Q: What are the two sequences?

A: The target is a DUF6436 domain-containing protein from Aliikangiella marina: MAAIYVLNDAHLSPFLTETSDQVFYDEQSVTEMVTPWLRQQNFTEQTAVHFYRSSCRCNYLINKHLIELKKNAKVKLLTIDLDKVNLSFNLPATPALMVVSETNQPKYFGAYGFGQFCQPTGESIWARLIERSNQPSIFLNTIGKGCFCNETTDTFNV

The starting design is an 89-residue minibinder: MIEEIEKDFDELIKIAKKKKVSPSRINYLELLGDQIKEVKKNPESKLYKKQFLNNLKSFYRSAVNSKEDVSKYKSIIALAEFMIKKLEQ

The two are predicted to dock like this:
């Protein structure tokens, strides 16, 4: 298995890097950052927002998550290719997930998982969150290593 | 220190289940349990501890602001507050 470079721990990168915006460490700050964008979207159904770049080699590692999201009757899947669309806020890395409630409130922001296959310990975090509509606040899952394509460090205003 | 916090957290979940707080709140606590395991794997990292602390504070604020039966949440709020104070030392 030495020929499978994506499976080697030396190829894993953190979701947040040293140049990542500090806003991603704080639940209130992330909520404030995404709220203007959420106001534009005005979701009325629970929605999983999948952020990716078509140029990112890591996309295939989360395909199982996407298949499961598409099958789940409790959530609508929205995919956003950052190679084609500009957001009004920055992301630290792709692939990333935000779960939004039916009342247009963020419930989750972060990675799908960590490690060589982006798997969480135990059940998928997003699956547990989708089953509950009454979430006390956004749950951040932004600390860890996995296969990520880090975004550029050249952000002028946060 | 982290082993003591994990022990306190396990007690918090146990109390929350015994008091039959809502399923959504139990689910949130179980996600925090996953994060405390990551803190243990990375004991030198202040970032993993900070992530856990911030999510625990979110749970605490939600519990304090709940209009549900106060007797259900009193011990949960006290234990969460105690844990937050330890983590902020």
């Amino acid at each position: 298995m030495a020929a499978i470079y994506v499976l080697n721990d030396a190829h894993l990168s953190p979701f947040l890097t040293e140049t990542s915006d500090q806003v991603f460490y704080d639940e209130q700050s992330v909520t404030e950052m995404v709220t203007p964008w959420l106001r534009q979207q005005n979701f009325t159904e629970q929605t999983a927002v999948h952020f990716y770049r078509s140029s990112c080699r890591c996309n295939y590692l989360i395909n199982k998550h996407l298949i499961e999201l598409k099958k789940n009757a409790k959530v609508k899947l929205l995919t956003i290719d950052l190679d084609k669309v500009n957001l009004s806020f920055n992301l630290p890395a792709t692939p990333a997930l935000m779960v939004v409630s039916e009342t247009n409130q963020p419930k989750y922001f972060g990675a799908y998982g960590f490690g060589q296959f982006c798997q969480p310990t135990g059940e998928s975090i997003w699956a547990r969150l989708i089953e509950r509509s009454n979430q006390p606040s956004i749950f951040l899952n932004t600390i860890g290593k996995g296969c990520f394509c880090n975004e550029t460090t050249d952000t002028f205003n946060v | 220190m982290i082993e003591e916090i994990e022990k306190d957290f396990d007690e918090l979940i146990k109390i929350a289940k015994k008091k039959k707080v809502s399923p959504s709140r139990i689910n949130y606590l179980e996600l925090l349990g996953d994060q405390i395991k990551e803190v243990k794997k990375n004991p030198e990292s202040k970032l993993y501890k900070k992530q856990f602390l911030n999510n625990l504070k979110s749970f605490y604020r939600s519990a304090v602001n709940s209009k549900e039966d106060v007797s259900k949440y009193k011990s949960i709020i006290a234990l969460a507050e105690f844990m937050i104070k330890k983590l902020e030392q």

Q: Where do they meet?

A: Binder helices 2 and 3 lie against the target's strand F139 to N141 and its flanking loops, the helix bearing I125, R128 and L129, and a patch at Y25 and E27. All structures and outcomes here are computed, with no measured affinity behind them. Each variant is compared with the template, the best design so far.

Q: How does the binder fare with Y28L, Y48M and N55S?

A: It scores below the starting design, which remains the template. In helix 2, Y28 rests on target Q135, P136 and F139. In helix 3, Y48 touches target I143 and G144, and N55 hydrogen-bonds to the target backbone at L140. Smaller side chains may lose these contacts, but the variant has no reliable pose to check.

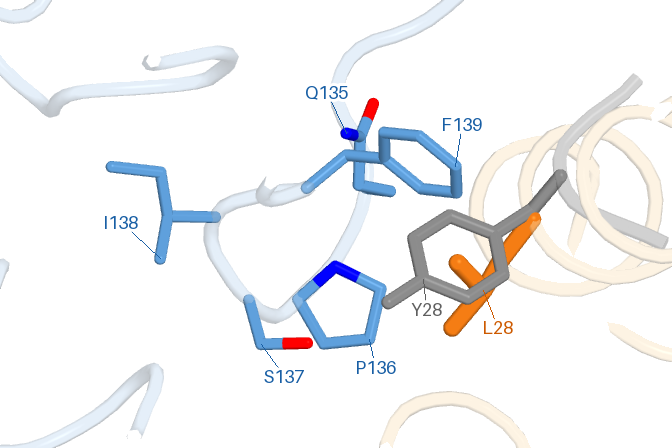
Y28L near target Q135 to F139, with the old side chain gray, the new one orange and target residues blue. Throughout, dashed lines are the polar contacts of just the one model drawn; some don't hold up in repeat predictions, and the text doesn't count them.

Q: What about Y28W alone?

A: This change is predicted to boost binding greatly and enters the template. Tryptophan keeps tyrosine's contacts and adds target S137 and I138, while binder S24 reaches target Q135. The larger ring probably covers more of the loop leading into the strand.

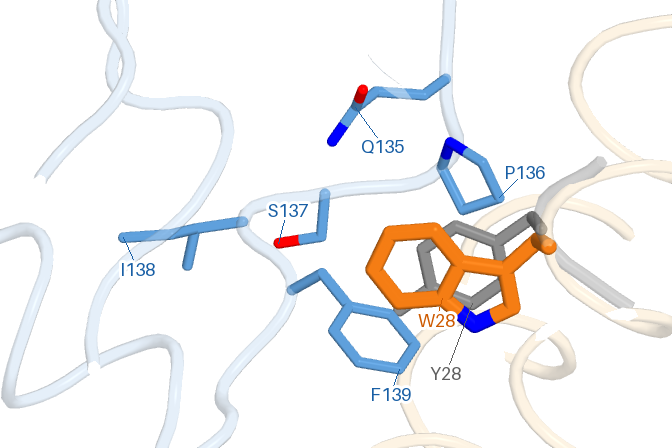
Y28W beside target Q135 to F139.

Q: And W28Y with Q35F and E38D?

A: The variant scores far below the template, with no dependable pose. It restores the less favored tyrosine, and phenylalanine cannot reproduce the hydrogen bond from Q35, in helix 2, to the target's L140 backbone. Binder E38 has no steady contact to lose.

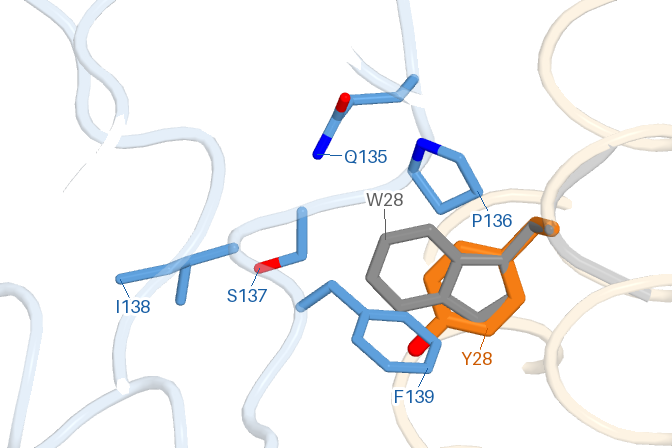
W28Y beside target Q135 to F139.

Q: What do S24N, W28V and Q35F do?

A: They are expected to reduce affinity sharply, and the binder's placement becomes uncertain. Valine lacks tryptophan's broad face, Q35's amide disappears again, and asparagine may disturb S24's hydrogen bond to the target's S133 backbone.

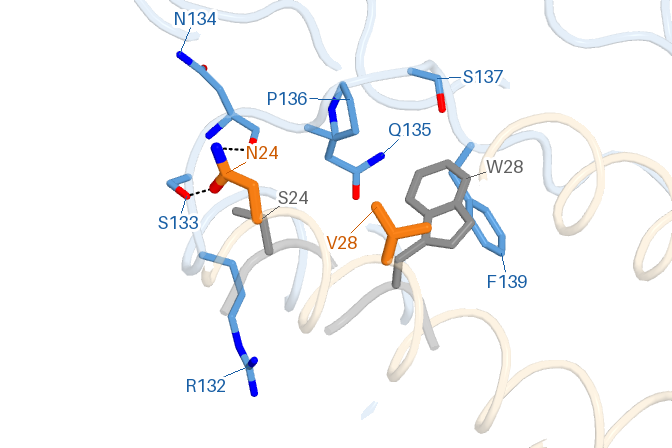
S24N and W28V near target R132 to S137 and F139.

Q: How about L31F, K41E and L47F?

A: The calculation strongly disfavors them and gives no convincing pose. Binder L31 nestles among target I125, R128, L129 and F139, where a ring may be too bulky. Binder L47 lies on target Y25 and I143, another possible site of crowding, while K41 has no stable partner.

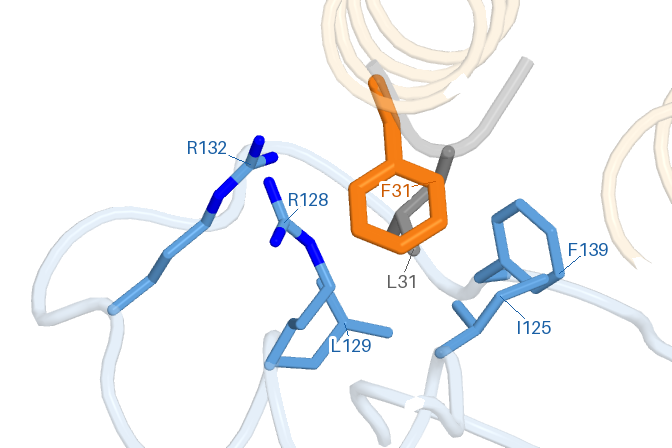
L31F among target I125, R128, L129, R132 and F139.

Q: What happens with D34Q, L47D and M83I?

A: The variant scores above the template and replaces it. D47 retains leucine's contacts and adds a hydrogen bond to target Y25, whose hydroxyl suits a carboxylate. Q34 trades a salt bridge with target R128 for contact with target F114, and binder E30 takes over the bridge. Position 83, in helix 4, stays off the interface. No single change can be credited.

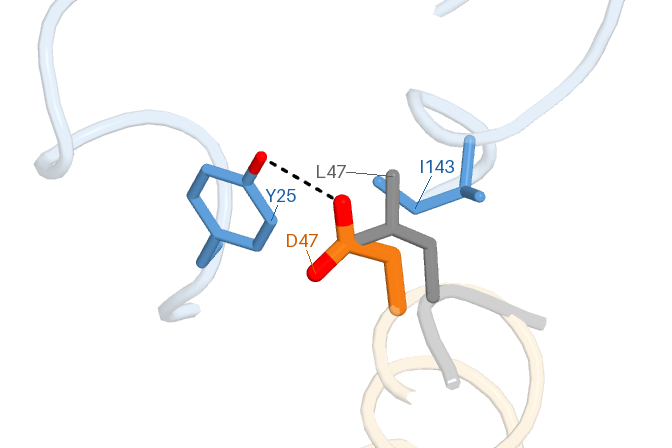
L47D beside target Y25 and I143.

Q: And W28D, Q35Y and N55S?

A: A large drop in affinity is expected, with no trustworthy pose. A small charged group replaces the ring against target I138 and F139, and both amides that bond to the target's L140 backbone are gone.

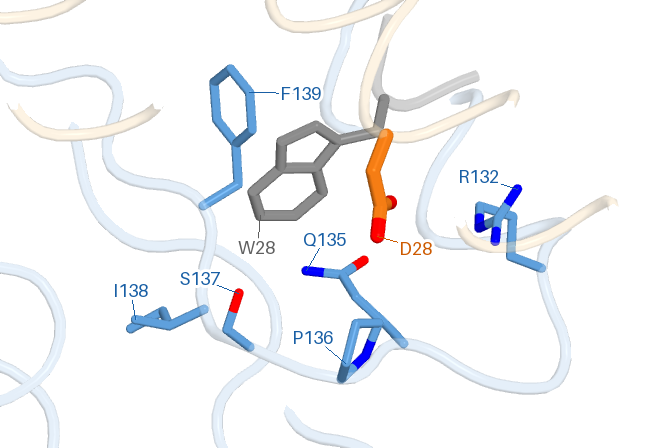
W28D near target R132 and Q135 to F139.

Q: What about S24R, E38K, D47N and S58E?

A: Together they score far below the template, and the pose is unresolved. Arginine may crowd the target's S133 to Q135 loop, and E58 could repel target E27, which S58 only grazes. The charges also change at binder 38, now against target F114 and G115, and at 47, beside target Y25.

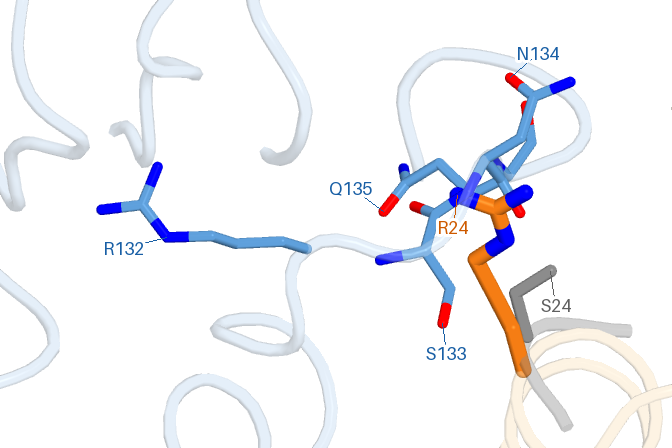
S24R near target R132 to Q135.

Q: How do L31N, Q34E and Q35N fare?

A: They are predicted to diminish binding severely, leaving no credible pose. N31 brings a polar group to a largely hydrophobic patch, and N35 may be too short to reach the target's L140 backbone. E34 adds charge where glutamine touches target F114.

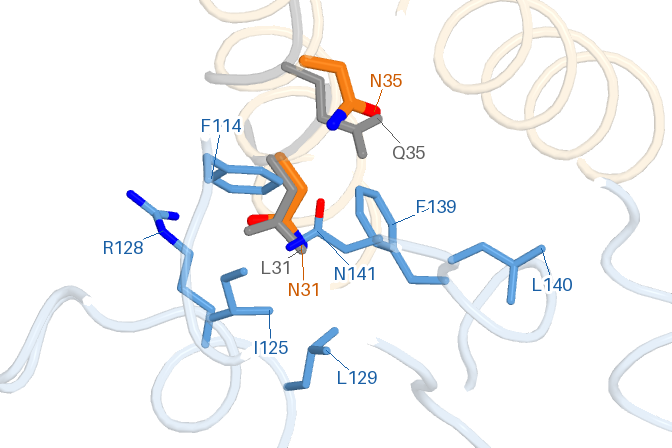
L31N and Q35N near target F114, I125, L129, F139 and L140.

Q: And W28F, Q51L and S62T?

A: The calculation favors this variant, making it the template. In helix 3, L51 gives up glutamine's hydrogen bonds to the target's T142 and I143 backbone but extends its packing to target Y25 and L140. F28 touches only target Q135 and F139, T62 stays on target P136, and binder S58 gains a hydrogen bond to target S137. Nonpolar packing at 51 may offset the smaller ring, though that is an inference.

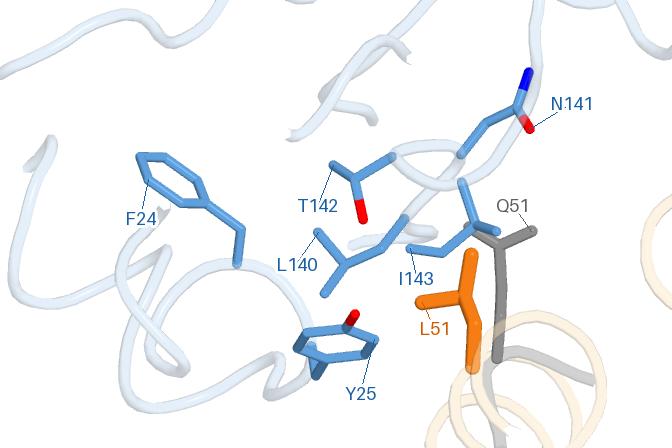
Q51L among target F24, Y25 and L140 to I143.

Q: What comes of F9L, F28W, Q34D and T62D?

A: They are expected to enhance affinity, and all join the template. W28 regains target S137 and I138, D34 reclaims the bridge to target R128 from binder E30, and D62 adds a hydrogen bond to target S137. Binder S58 now bonds to target E27 as well. Position 9, in helix 1, has no lasting target contact. Packing and polar contacts may both contribute.

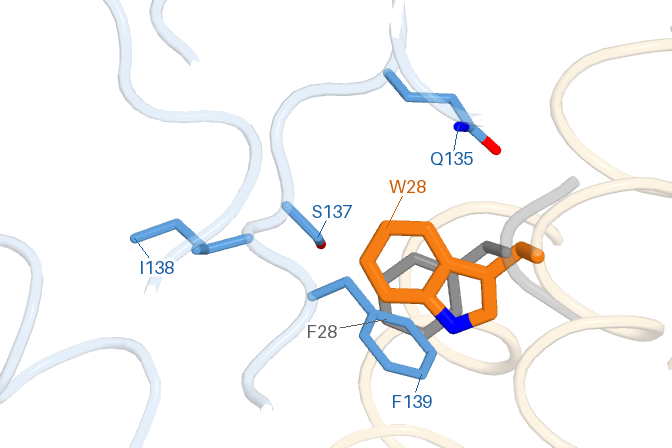
F28W beside target Q135, S137, I138 and F139.

Q: What about S24W, L51Y and N55D?

A: This set scores far below the template, without a reliable pose. The rings may not fit where S24 bonds to target S133 and L51 lies between target Y25 and I143. Unlike asparagine, aspartate cannot normally donate a hydrogen bond to a backbone carbonyl.

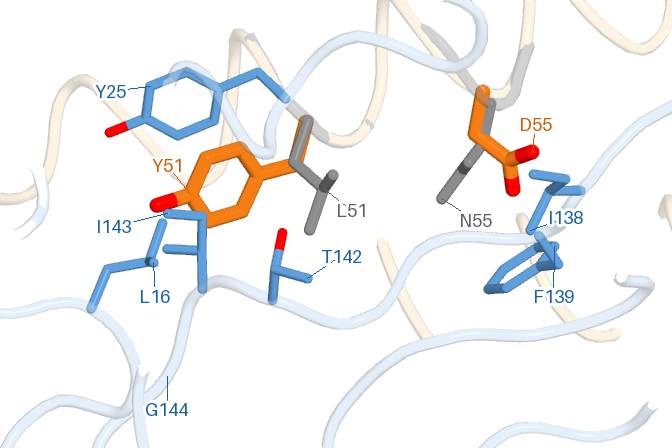
L51Y and N55D near target Y25, F139, T142 and I143.

Q: And S24H, Q35Y and N55M?

A: The calculation disfavors them heavily. H24 exchanges the bond to target S133 for contact with target N134 to P136. Y35 leaves target F114 and F139 and merely brushes N141 and I143, while M55 still touches F139. Both bonds to the target's L140 backbone vanish, a plausible cause.

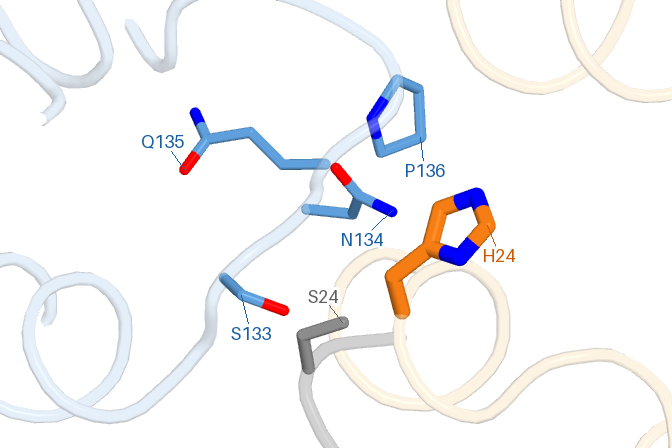
S24H beside target S133 to P136.

Q: How do W28I, Y48V and D62M fare?

A: They are predicted to diminish binding greatly, and the binder adopts a different pose. I28 meets target L129 and F139 instead of S137 and I138, V48 loses target I143 and G144, and M62 moves from target P136 and S137 to L140 and I143. The smaller side chains may no longer hold the original arrangement.

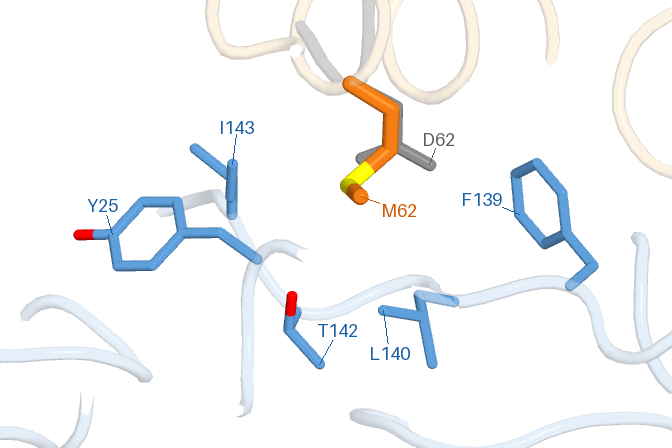
D62M near target Y25, F139, L140, T142 and I143.

Q: What about S24D, L32F and Y48K?

A: Affinity is expected to fall steeply, and no firm pose emerges. D24 adds negative charge near target E131, F32 may crowd target F139 where leucine fits, and K48 removes the ring from target I143 and G144.

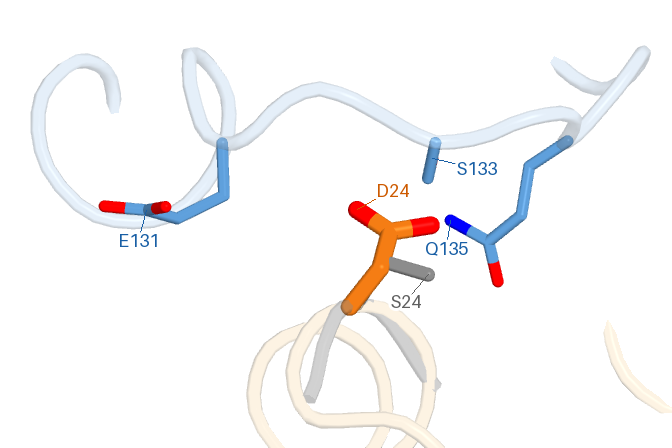
S24D near target E131, S133 and Q135.

Q: And N55A alone?

A: It scores far below the template, with no dependable pose. Alanine lacks the amide that bonds to the target's L140 backbone and offers less surface to target F139. This isolates N55's importance and fits the lower scores of variants carrying serine, aspartate or methionine there.

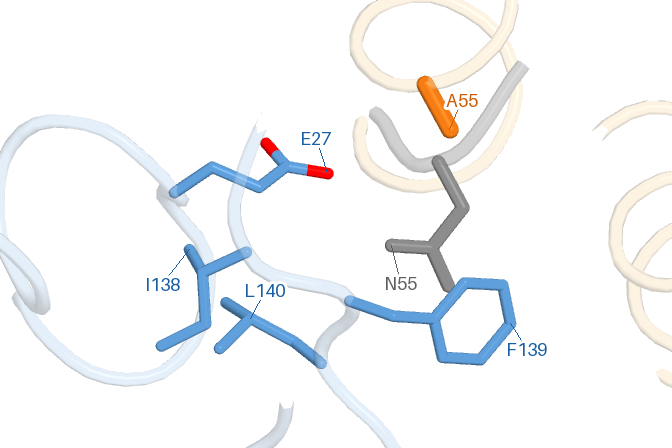
N55A near target E27 and I138 to L140.

Q: Which design is best overall?

A: The template carrying F9L, Y28W, L47D, Q51L, S62D and M83I scores far above the start and has a confidently predicted interface: MIEEIEKDLDELIKIAKKKKVSPSRINWLELLGDQIKEVKKNPESKDYKKLFLNNLKSFYRDAVNSKEDVSKYKSIIALAEFIIKKLEQ

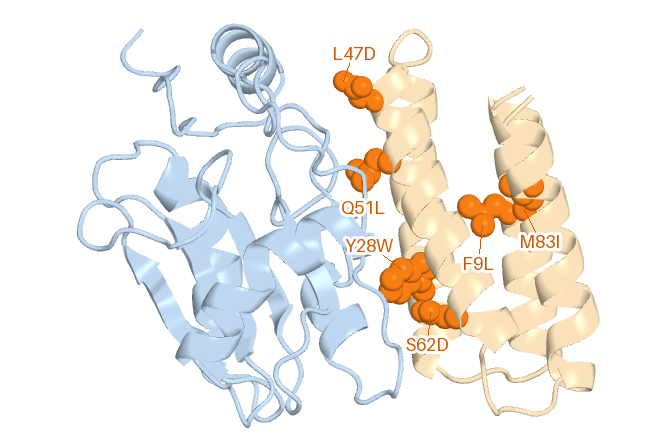
The final complex, with the target pale blue, the binder pale orange and side chains that differ from the start as orange spheres.

Q: What does this target want from a binder?

A: The predictions favor surrounding target F139 while hydrogen-bonding to the neighboring L140 backbone. The clearest evidence supports a large aromatic at binder 28, with tryptophan preferred to tyrosine, and asparagine at 55.

Combined changes suggest keeping glutamine at 35, leucine at 31, 32 and 51, serine at 24 and tyrosine at 48. Around that core, the favored design pairs binder D34 with target R128, D47 with target Y25, S58 and R61 with target E27, and D62 with target S137.

The predictions argue against nonaromatic residues at 28, replacing the amides at 35 and 55, a polar or bulky group at 31, and larger side chains at 24, although only the change at 55 appears on its own.